Client: The target is transcription elongation factor GreA from Candidatus Uhrbacteria: MATYLSAEAFEQMKIELEHRKKIIRREISEKILHAKEMGDLSENFEYQTAKEEQSLNETRIMEIESILYDVVLVKNSQGASRIALGTTFIVETEGKKKTYSLVGSNEANPLEGKISNESPIGIAFLDKKKGDKVEFEAPSGVIKYTILDIF

The starting binder is an antibody Fv: VH: QVQLQQSGPRLVRPSQTLSLTCAISGDSITSKAVAWSWIRQSPSRGLEWLGRTFYVRSWKDDYAVSVKSRITVNPDTSRNQFTLQLNSVTPEDTALYYCAREDTNKDDGSNYIAYWGQGTLVTVSS VL: QSALTQPASVSGSPGQSITISCTGTSSDVGGSDGISWYQQHPDKAPKVLLYEVSKRASGVSSRFSGSKSGNTASLTISGLQAEDQADYHCSSGDHLTPPVFGGGTKLTVL

Modelled complex:
Amino acid sequence: MATYLSAEAFEQMKIELEHRKKIIRREISEKILHAKEMGDLSENFEYQTAKEEQSLNETRIMEIESILYDVVLVKNSQGASRIALGTTFIVETEGKKKTYSLVGSNEANPLEGKISNESPIGIAFLDKKKGDKVEFEAPSGVIKYTILDIF
Amino acid sequence: QVQLQQSGPRLVRPSQTLSLTCAISGDSITSKAVAWSWIRQSPSRGLEWLGRTFYVRSWKDDYAVSVKSRITVNPDTSRNQFTLQLNSVTPEDTALYYCAREDTNKDDGSNYIAYWGQGTLVTVSS
Amino acid sequence: QSALTQPASVSGSPGQSITISCTGTSSDVGGSDGISWYQQHPDKAPKVLLYEVSKRASGVSSRFSGSKSGNTASLTISGLQAEDQADYHCSSGDHLTPPVFGGGTKLTVL
Repeated sequence: MATYLSAEAFEQMKIELEHRKKIIRREISEKILHAKEMGDLSENFEYQTAKEEQSLNETRIMEIESILYDVVLVKNSQGASRIALGTTFIVETEGKKKTYSLVGSNEANPLEGKISNESPIGIAFLDKKKGDKVEFEAPSGVIKYTILDIF
Repeated sequence: QVQLQQSGPRLVRPSQTLSLTCAISGDSITSKAVAWSWIRQSPSRGLEWLGRTFYVRSWKDDYAVSVKSRITVNPDTSRNQFTLQLNSVTPEDTALYYCAREDTNKDDGSNYIAYWGQGTLVTVSS
Repeated sequence: QSALTQPASVSGSPGQSITISCTGTSSDVGGSDGISWYQQHPDKAPKVLLYEVSKRASGVSSRFSGSKSGNTASLTISGLQAEDQADYHCSSGDHLTPPVFGGGTKLTVL
């Protein structure tokens, strides 16, 4: 069954998933290793506590992965959203659709459609809403965009 | 044939302004679908894009966040050249500086450095 | 800094083929075919070899070829020659955004 999330909730789940996989998983493994060095695992409170933490973390990872596998993005119920830091949006230009995300400068990656909110093109999209038309002057010429959807 | 010829001082004192000039031959500074940029190279940071100027309907500028508060790239259409000004330099600005022409094409989405100047090693030291 | 990742060095013998990788980060939305490669000999300015992943610049030998798979671009040099010993830089950018550079790869011809 599909899970319906706002774009903001989707991004927060992705952030939580990465943190649990890259940080928390390693921290728990280190606790387990330390507890094993103390012997007699059947009566080792630190070992049992660390194993419980591991079980909870892995269960949550599986839950998030299941949700993200079947996710459908939905809009805010309050009507038109505006583009802001952390927003994912779809534009049309010259008959083609493109997906961008407005991110901080340390996360910008043009190859992946992650546009800095401090860049000229990021500033051009800031505060725009669905249906807005945006012109952007790039070395290649004037590029015209229409905002199709905001998540 | 497009050529980019650099000029400017090679030694600049801390807190002063680094100023370099790039003369363009074989092309016009107002050519379409290009940008005129400055790139520097140091052992610690490798190649680092600094900023550019370009002409569409008017002159536009883009600057790297790391230097945005200190950099200006100025076109000079009467001399067919462009300049770099980097204010308040420190020894960390010691690098080999290149001017360049970026070629862009919206149809295939490309942006690459088609032409490079010869390079100017600028040392920032007391 | 979300730079492109290249191996610091690679080596090969004359006549061999070598490949230099250039890897972007993340698997998020969007993408670009604006990958370019530059050759830089000691004390010289970089020179464009390839742009748009695989298109050779004017005068560049067909021994140089490029490809992209996922978020990794590759430069392949076949028939390695002594004069190929140089630094190689990858770059990514599109018509809307300025280029970013990889850390560079030193190629040694043995």

Where does it sit?

Consultant: The structures here are modeled, so read every effect on binding as a prediction rather than a measurement. Numbering is sequential along each chain. Binder residues are marked heavy or light, and all others belong to the target.

The heavy chain meets the stretch from Glu135 to Val142. Heavy Phe54 lies against Glu137, Ala138 and Pro139, while heavy Arg57 and heavy Lys60 form salt bridges with Glu137. The light chain touches Pro110, Leu111 and Ser140, and light Leu96 rests on Ile121 and Phe136. Each design is built on the best so far, the reference, and compared with it.

Client: Does a design with leucine in place of light Ile35 and glutamate in place of light His95 lose affinity?

Consultant: No, it gains predicted affinity and becomes the reference. In CDR-L3, light His95 hydrogen-bonds to Ser140 and touches Ile143. The glutamate bonds to both the side chain and the backbone of Ser140 and lies against Ala138 and Pro139. A carboxylate accepts several hydrogen bonds, which may suit this loop. Neither side chain at light position 35 makes steady contact here. Elsewhere, light-chain bonds to Asn109, Pro110 and Glu112 appear, and some heavy-chain packing on Pro139 goes. Neither replacement can take sole credit.

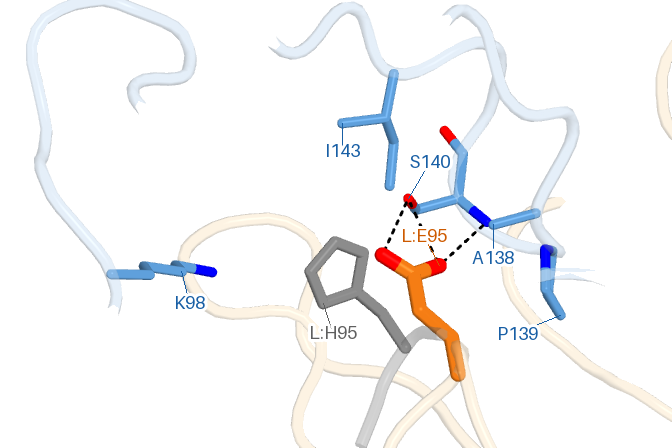
Glutamate in place of light His95 beside target Ala138, Pro139 and Ser140, with the old side chain gray, the new one orange and target residues blue. The close-ups each come from a single predicted structure, whose polar contacts are dashed; a bond that most other predictions lack is treated as absent in the text.

Client: Rate tryptophan in place of light Asp28 as a change to binding.

Consultant: Beneficial, most likely, with a large predicted gain, and this is the new reference. The aspartate in CDR-L1 has no steady partner, whereas tryptophan lies against Leu111 and Glu112 and hydrogen-bonds to the latter. An indole offers a broad nonpolar face and an NH donor, a plausible match for a leucine beside a glutamate. That seems to outweigh losing the bond from light Ser92 to the Leu111 backbone.

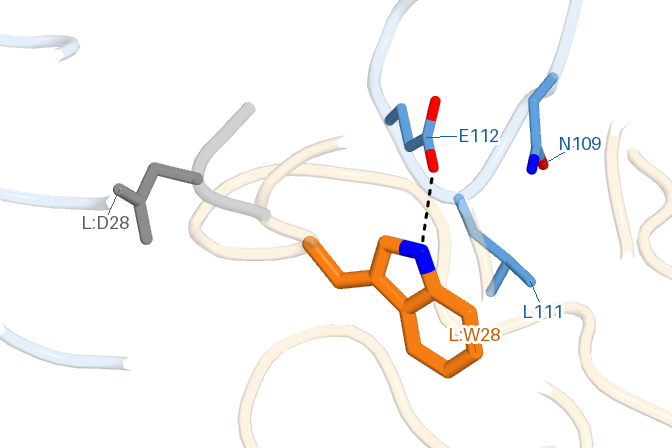
Tryptophan in place of light Asp28, with target Asn109, Leu111 and Glu112.

Client: With valine in place of heavy Phe54 and isoleucine in place of light Ser92, does the binder hold on as well as before?

Consultant: No, it is predicted to hold on far less well. Valine, in CDR-H2, reaches only Pro139, where the ring also covers Glu137 and Ala138. Isoleucine adds contact with Pro110 but cannot make the serine's hydrogen bond to Asn109. The binder shifts, and despite some new bonds, light Thr25 and light Ser26 lose bonds to Glu112. Either replacement could be responsible.

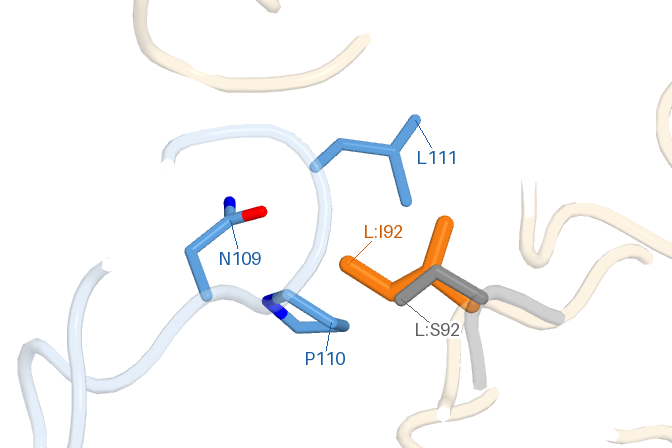
Isoleucine in place of light Ser92, with target Asn109, Pro110 and Leu111.

Client: Is affinity lost with tryptophan in place of heavy Phe54, valine in place of heavy Thr104 and aspartate in place of light Val29?

Consultant: No, predicted affinity is about the same, so the reference stays. Tryptophan keeps the packing on Ala138 and Pro139 and adds a hydrogen bond to the Glu137 backbone. Valine settles against Pro139, which the threonine only grazes, and light position 29 has no steady contact either way. Heavy Val65 and heavy Lys68 gain contacts, while light Thr97 leaves Ile115. The contacts don't explain why these additions bring no net gain.

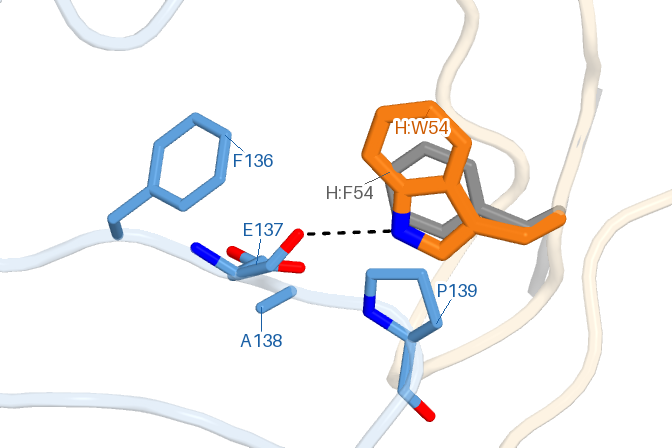
Tryptophan in place of heavy Phe54, with target Glu137, Ala138 and Pro139.

Client: Rate tryptophan in place of heavy Phe54 together with threonine in place of heavy Asp108 and serine in place of heavy Asn111.

Consultant: Most likely beneficial, by the prediction, and all three carry into the new reference. Tryptophan again donates the bond to the Glu137 backbone that phenylalanine cannot. In the framework, heavy Val65 meets Ser105 and heavy Lys68 bonds to the Glu118 backbone. In CDR-H3, heavy position 108 only brushes Lys98 before and after, and heavy position 111 has no steady contact. These gains also appear in the previous design, so the accompanying replacements probably matter, though the contacts don't show how.

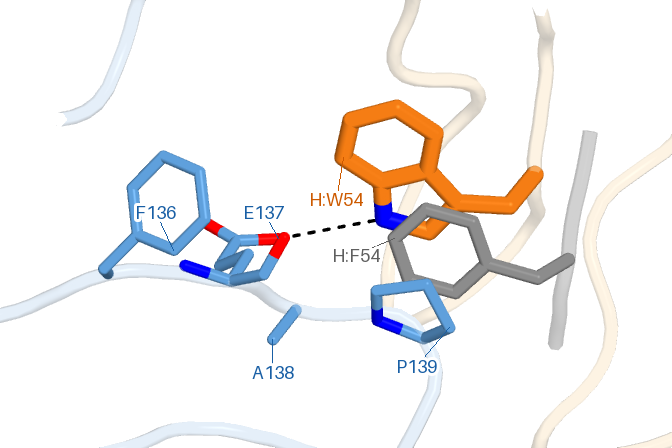
Tryptophan in place of heavy Phe54, beside the target stretch from Phe136 to Pro139.

Client: Does the binder hold on as well with aspartate in place of light Trp28?

Consultant: No, its modeled hold is far weaker. Restoring the starting residue removes the packing on Leu111 and Glu112 and the hydrogen bond to Glu112, and light Ser32 stops resting on Pro110. An acid may also be a poor neighbor for that glutamate. As a lone replacement, this supports the tryptophan's importance.

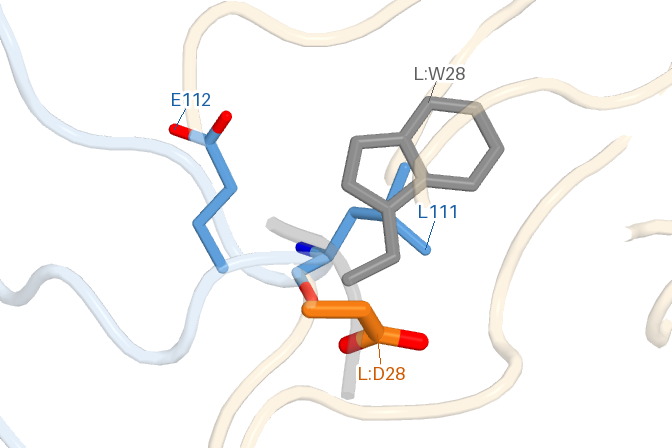
Aspartate in place of light Trp28, with target Leu111 and Glu112.

Client: Does aspartate in place of light Ser26 cost affinity?

Consultant: No, affinity is expected to be roughly preserved, and the reference keeps its serine. That side chain hydrogen-bonds to Glu112 and Lys114. Aspartate retains the backbone bond to Glu112 and forms a salt bridge with Lys114, but it also sits near Glu11. Attraction and repulsion may roughly cancel.

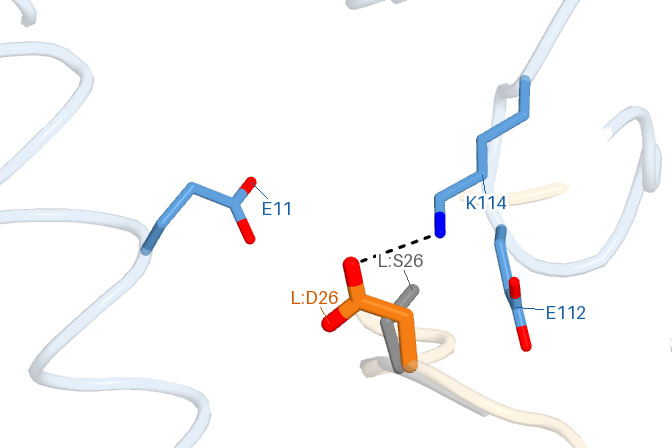
Aspartate in place of light Ser26, with target Glu11, Glu112 and Lys114.

Client: How do you rate glycine in place of heavy Ala33 with tyrosine in place of light Ser32?

Consultant: Harmful, most likely, and the predicted loss is large. Glycine keeps the alanine's backbone bond to Pro139. Tyrosine lies on Leu111, giving up the serine's backbone bond and packing with Pro110, and light Trp28 loses its bond to Glu112. The contacts point toward excess bulk in CDR-L1, although glycine's flexibility could contribute.

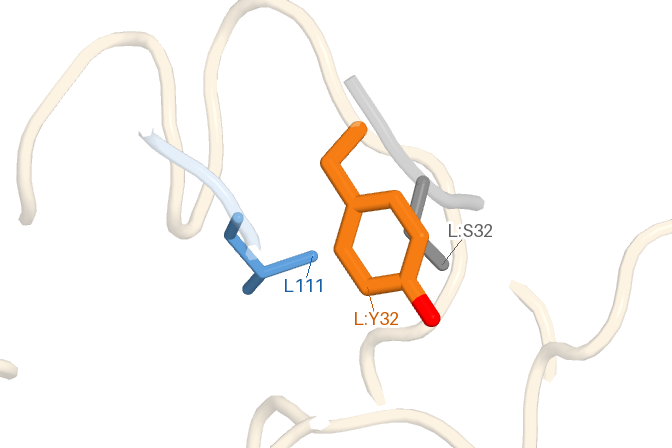
Tyrosine in place of light Ser32, with target Leu111.

Client: Take phenylalanine in place of heavy Trp54, glutamine in place of light Gly93 and tyrosine in place of light Thr97. Does that hold on as well?

Consultant: No, it is computed to hold on much less well. Phenylalanine drops the bond to the Glu137 backbone, and glutamine loses the glycine's faint touch on Pro110. Tyrosine extends beyond Pro110 to Gly113 and Ile115, but light Trp28 loses its Glu112 bond and light Leu96 leaves Tyr100. Larger CDR-L3 side chains may displace their neighbors, though no single cause is isolated.

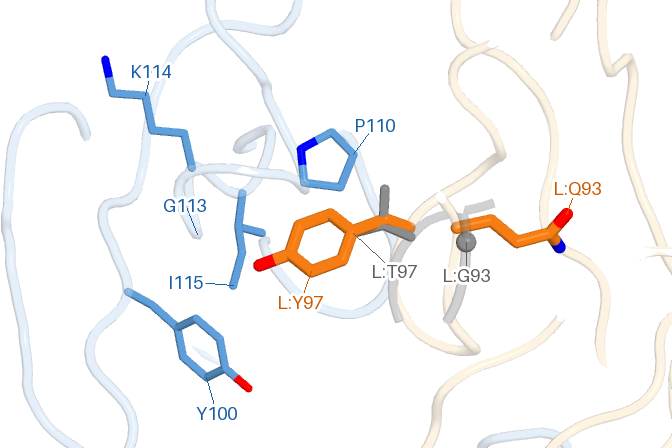
Tyrosine in place of light Thr97 and glutamine in place of light Gly93, with target Tyr100, Pro110, Gly113 and Ile115.

Client: Does a design with leucine in place of heavy Thr104 and valine in place of light Asp94 lose affinity?

Consultant: Yes, a great deal of predicted affinity is lost. Leucine makes fuller contact with Pro139 than threonine does, and valine touches Pro110 as the aspartate does. However, hydrogen bonds disappear between light Ser26 and Lys114, light Trp28 and Glu112, and light Ser32 and Pro110. The cost may lie in that CDR-L1 network, but which replacement disturbs it is unclear.

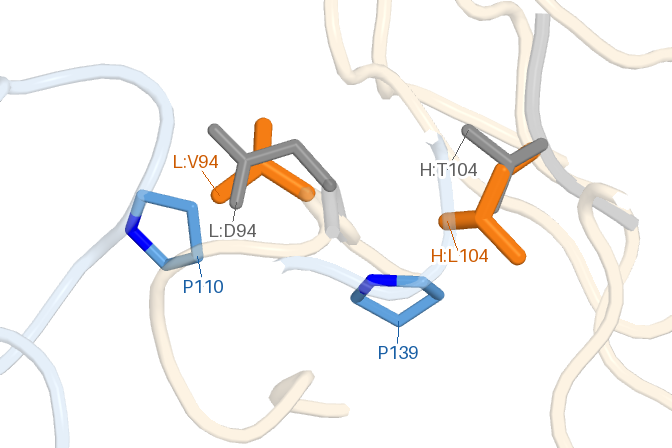
Leucine in place of heavy Thr104 and valine in place of light Asp94, with target Pro110 and Pro139.

Client: Rate asparagine in place of light Ser27 with leucine in place of light Thr97.

Consultant: Harmful, most likely, as modeled. The serine skims Lys14, Leu111 and Glu112, and asparagine skims only Glu112. Leucine keeps the threonine's Pro110 contact and adds Ile115. Yet the binder moves, breaking the bonds from light Ser26 to Lys114 and light Trp28 to Glu112. The added nonpolar contact apparently fails to repay that.

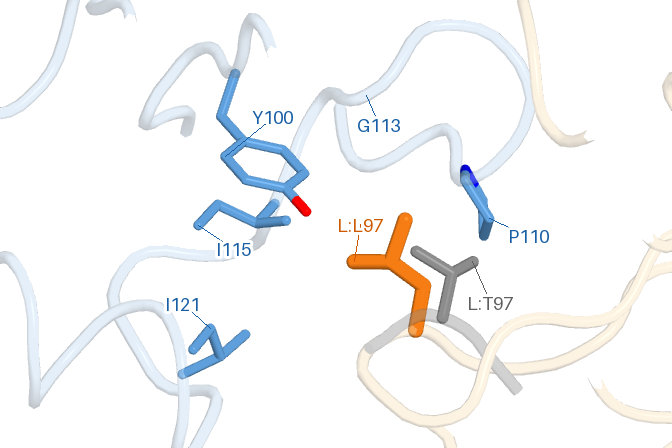
Leucine in place of light Thr97, with target Pro110, Gly113 and Ile115.

Client: With alanine in place of heavy Lys60, tryptophan in place of light Ser26 and methionine in place of light Ser32, is the hold as good?

Consultant: No, the predicted hold is far weaker. Alanine cannot form the lysine's salt bridge with Glu137. Tryptophan trades the bonds to Glu112 and Lys114 for a glancing touch on Leu17, and methionine loses Pro110 without finding another partner. The binder also shifts. Each replacement removes a polar interaction, so the damage may be shared.

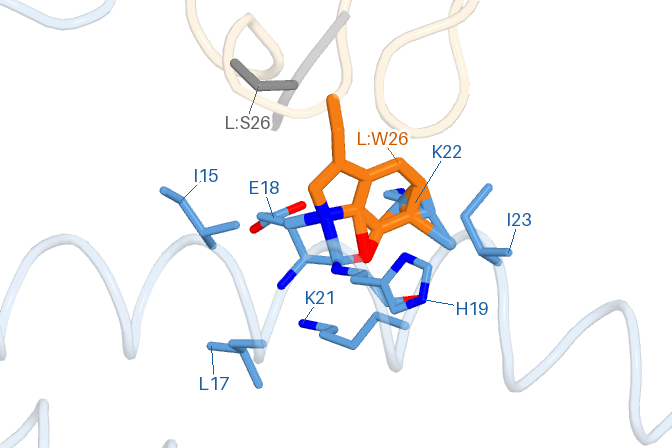
Tryptophan in place of light Ser26, with target Leu17 and its neighbors.

Client: Is affinity lost with tyrosine in place of heavy Trp54, glutamate in place of heavy Asp61 and arginine in place of light Gly93?

Consultant: Yes, computed affinity falls. Tyrosine makes the same contacts as tryptophan, including the Glu137 backbone bond. Glutamate loses a marginal contact with Pro120, and arginine, like glycine, scarcely reaches Pro110. Nearby, light Ser92 and light Thr97 trade Pro110 for other contacts, and light Leu96 leaves Tyr100. That suggests a rearranged CDR-L3, without proving the arginine responsible.

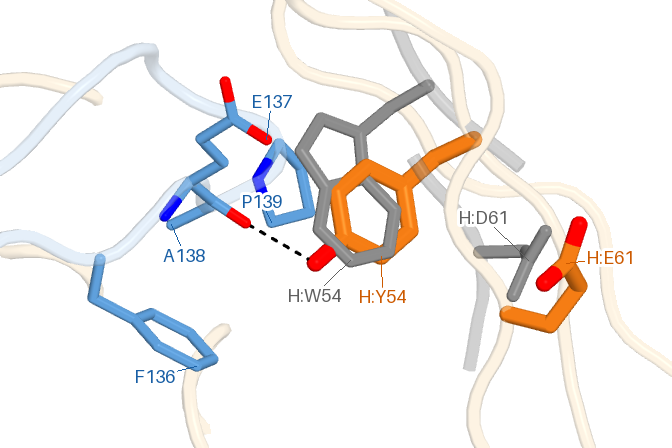
Tyrosine in place of heavy Trp54 and glutamate in place of heavy Asp61, with target Glu137, Ala138 and Pro139.

Client: Rate tryptophan in place of light Ser32 on its own.

Consultant: Most likely harmful, by a wide predicted margin. The ring lies on Leu111, and the serine's backbone bond and packing with Pro110 vanish. The binder repositions, and even the salt bridge from heavy Lys60 to Glu137 breaks. Tyrosine and methionine lose the same Pro110 contacts, so this position probably needs a small residue to let the backbones approach.

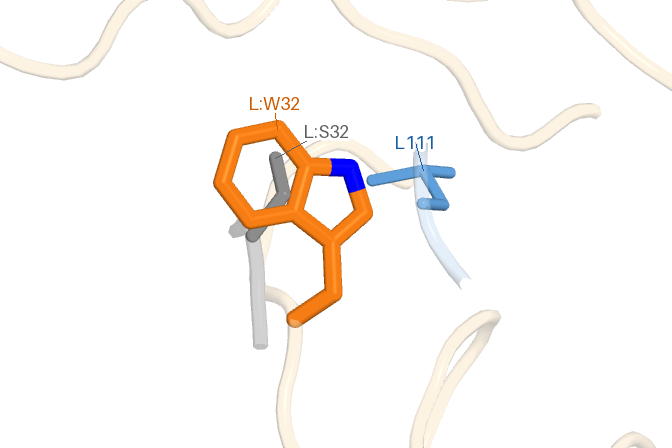
Tryptophan in place of light Ser32, with target Leu111.

Client: Does the binder hold on as well with histidine in place of light Ser27?

Consultant: No, it is expected to hold on far less well. Where serine makes only fleeting contacts, histidine presses against Asn109 and hydrogen-bonds to it. But the binder shifts, light Thr25 loses its bonds to Glu112, and heavy Val65 leaves Glu118. The asparagine design shifts too, so a larger residue here may unseat the loop.

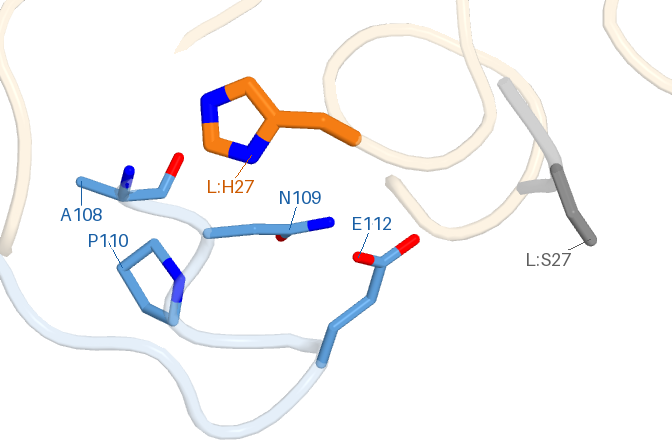
Histidine in place of light Ser27, with target Asn109, Pro110 and Glu112.

Client: Which design comes out best overall?

Consultant: The standing reference: VH: QVQLQQSGPRLVRPSQTLSLTCAISGDSITSKAVAWSWIRQSPSRGLEWLGRTWYVRSWKDDYAVSVKSRITVNPDTSRNQFTLQLNSVTPEDTALYYCAREDTNKDTGSSYIAYWGQGTLVTVSS VL: QSALTQPASVSGSPGQSITISCTGTSSWVGGSDGLSWYQQHPDKAPKVLLYEVSKRASGVSSRFSGSKSGNTASLTISGLQAEDQADYHCSSGDELTPPVFGGGTKLTVL

It carries light Trp28, light Leu35, light Glu95, heavy Trp54, heavy Thr108 and heavy Ser111. It is predicted to bind far better than the start, and its interface is modeled with confidence.

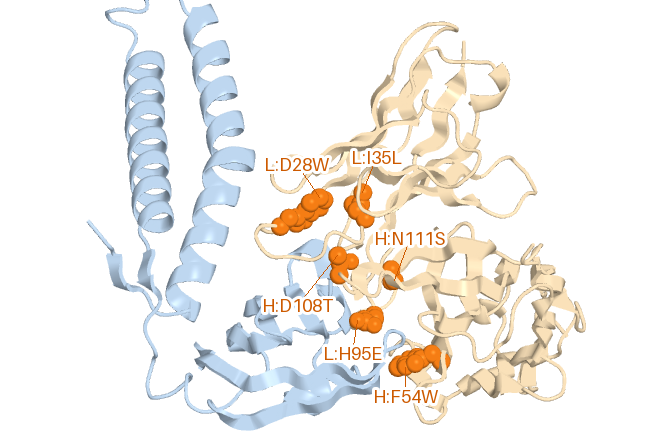
The whole final complex, with the target pale blue, the binder pale orange and the side chains that differ from the start as orange spheres.

Client: What does this target want from a binder?

Consultant: The predictions favor a grip on two patches. At Asn109 to Lys114, the clearest preference is tryptophan at light position 28, covering Leu111 and bonding to Glu112. Around it, small polar residues supply hydrogen bonds: light Thr25, light Ser26, light Ser32 and light Ser92. Aspartate is tolerated at light position 26.

At Glu135 to Ile143, the favored design has a hydrogen-bonding aromatic at heavy position 54 and a carboxylate at light position 95 facing Ser140, though neither is tested alone. Heavy Arg57 and heavy Lys60 supply positive charge for the target's glutamates, and light Leu96 provides nonpolar contact with Tyr100, Ile121 and Phe136.

The predictions disfavor bulk at light positions 27 and 32 and aspartate at light position 28. Less certainly, since these come in combinations, they disfavor enlarging light positions 92, 93 and 97, making light position 94 nonpolar, or shrinking heavy positions 54 and 60. A new contact seldom helps predicted binding when it costs the hydrogen bonds around Glu112.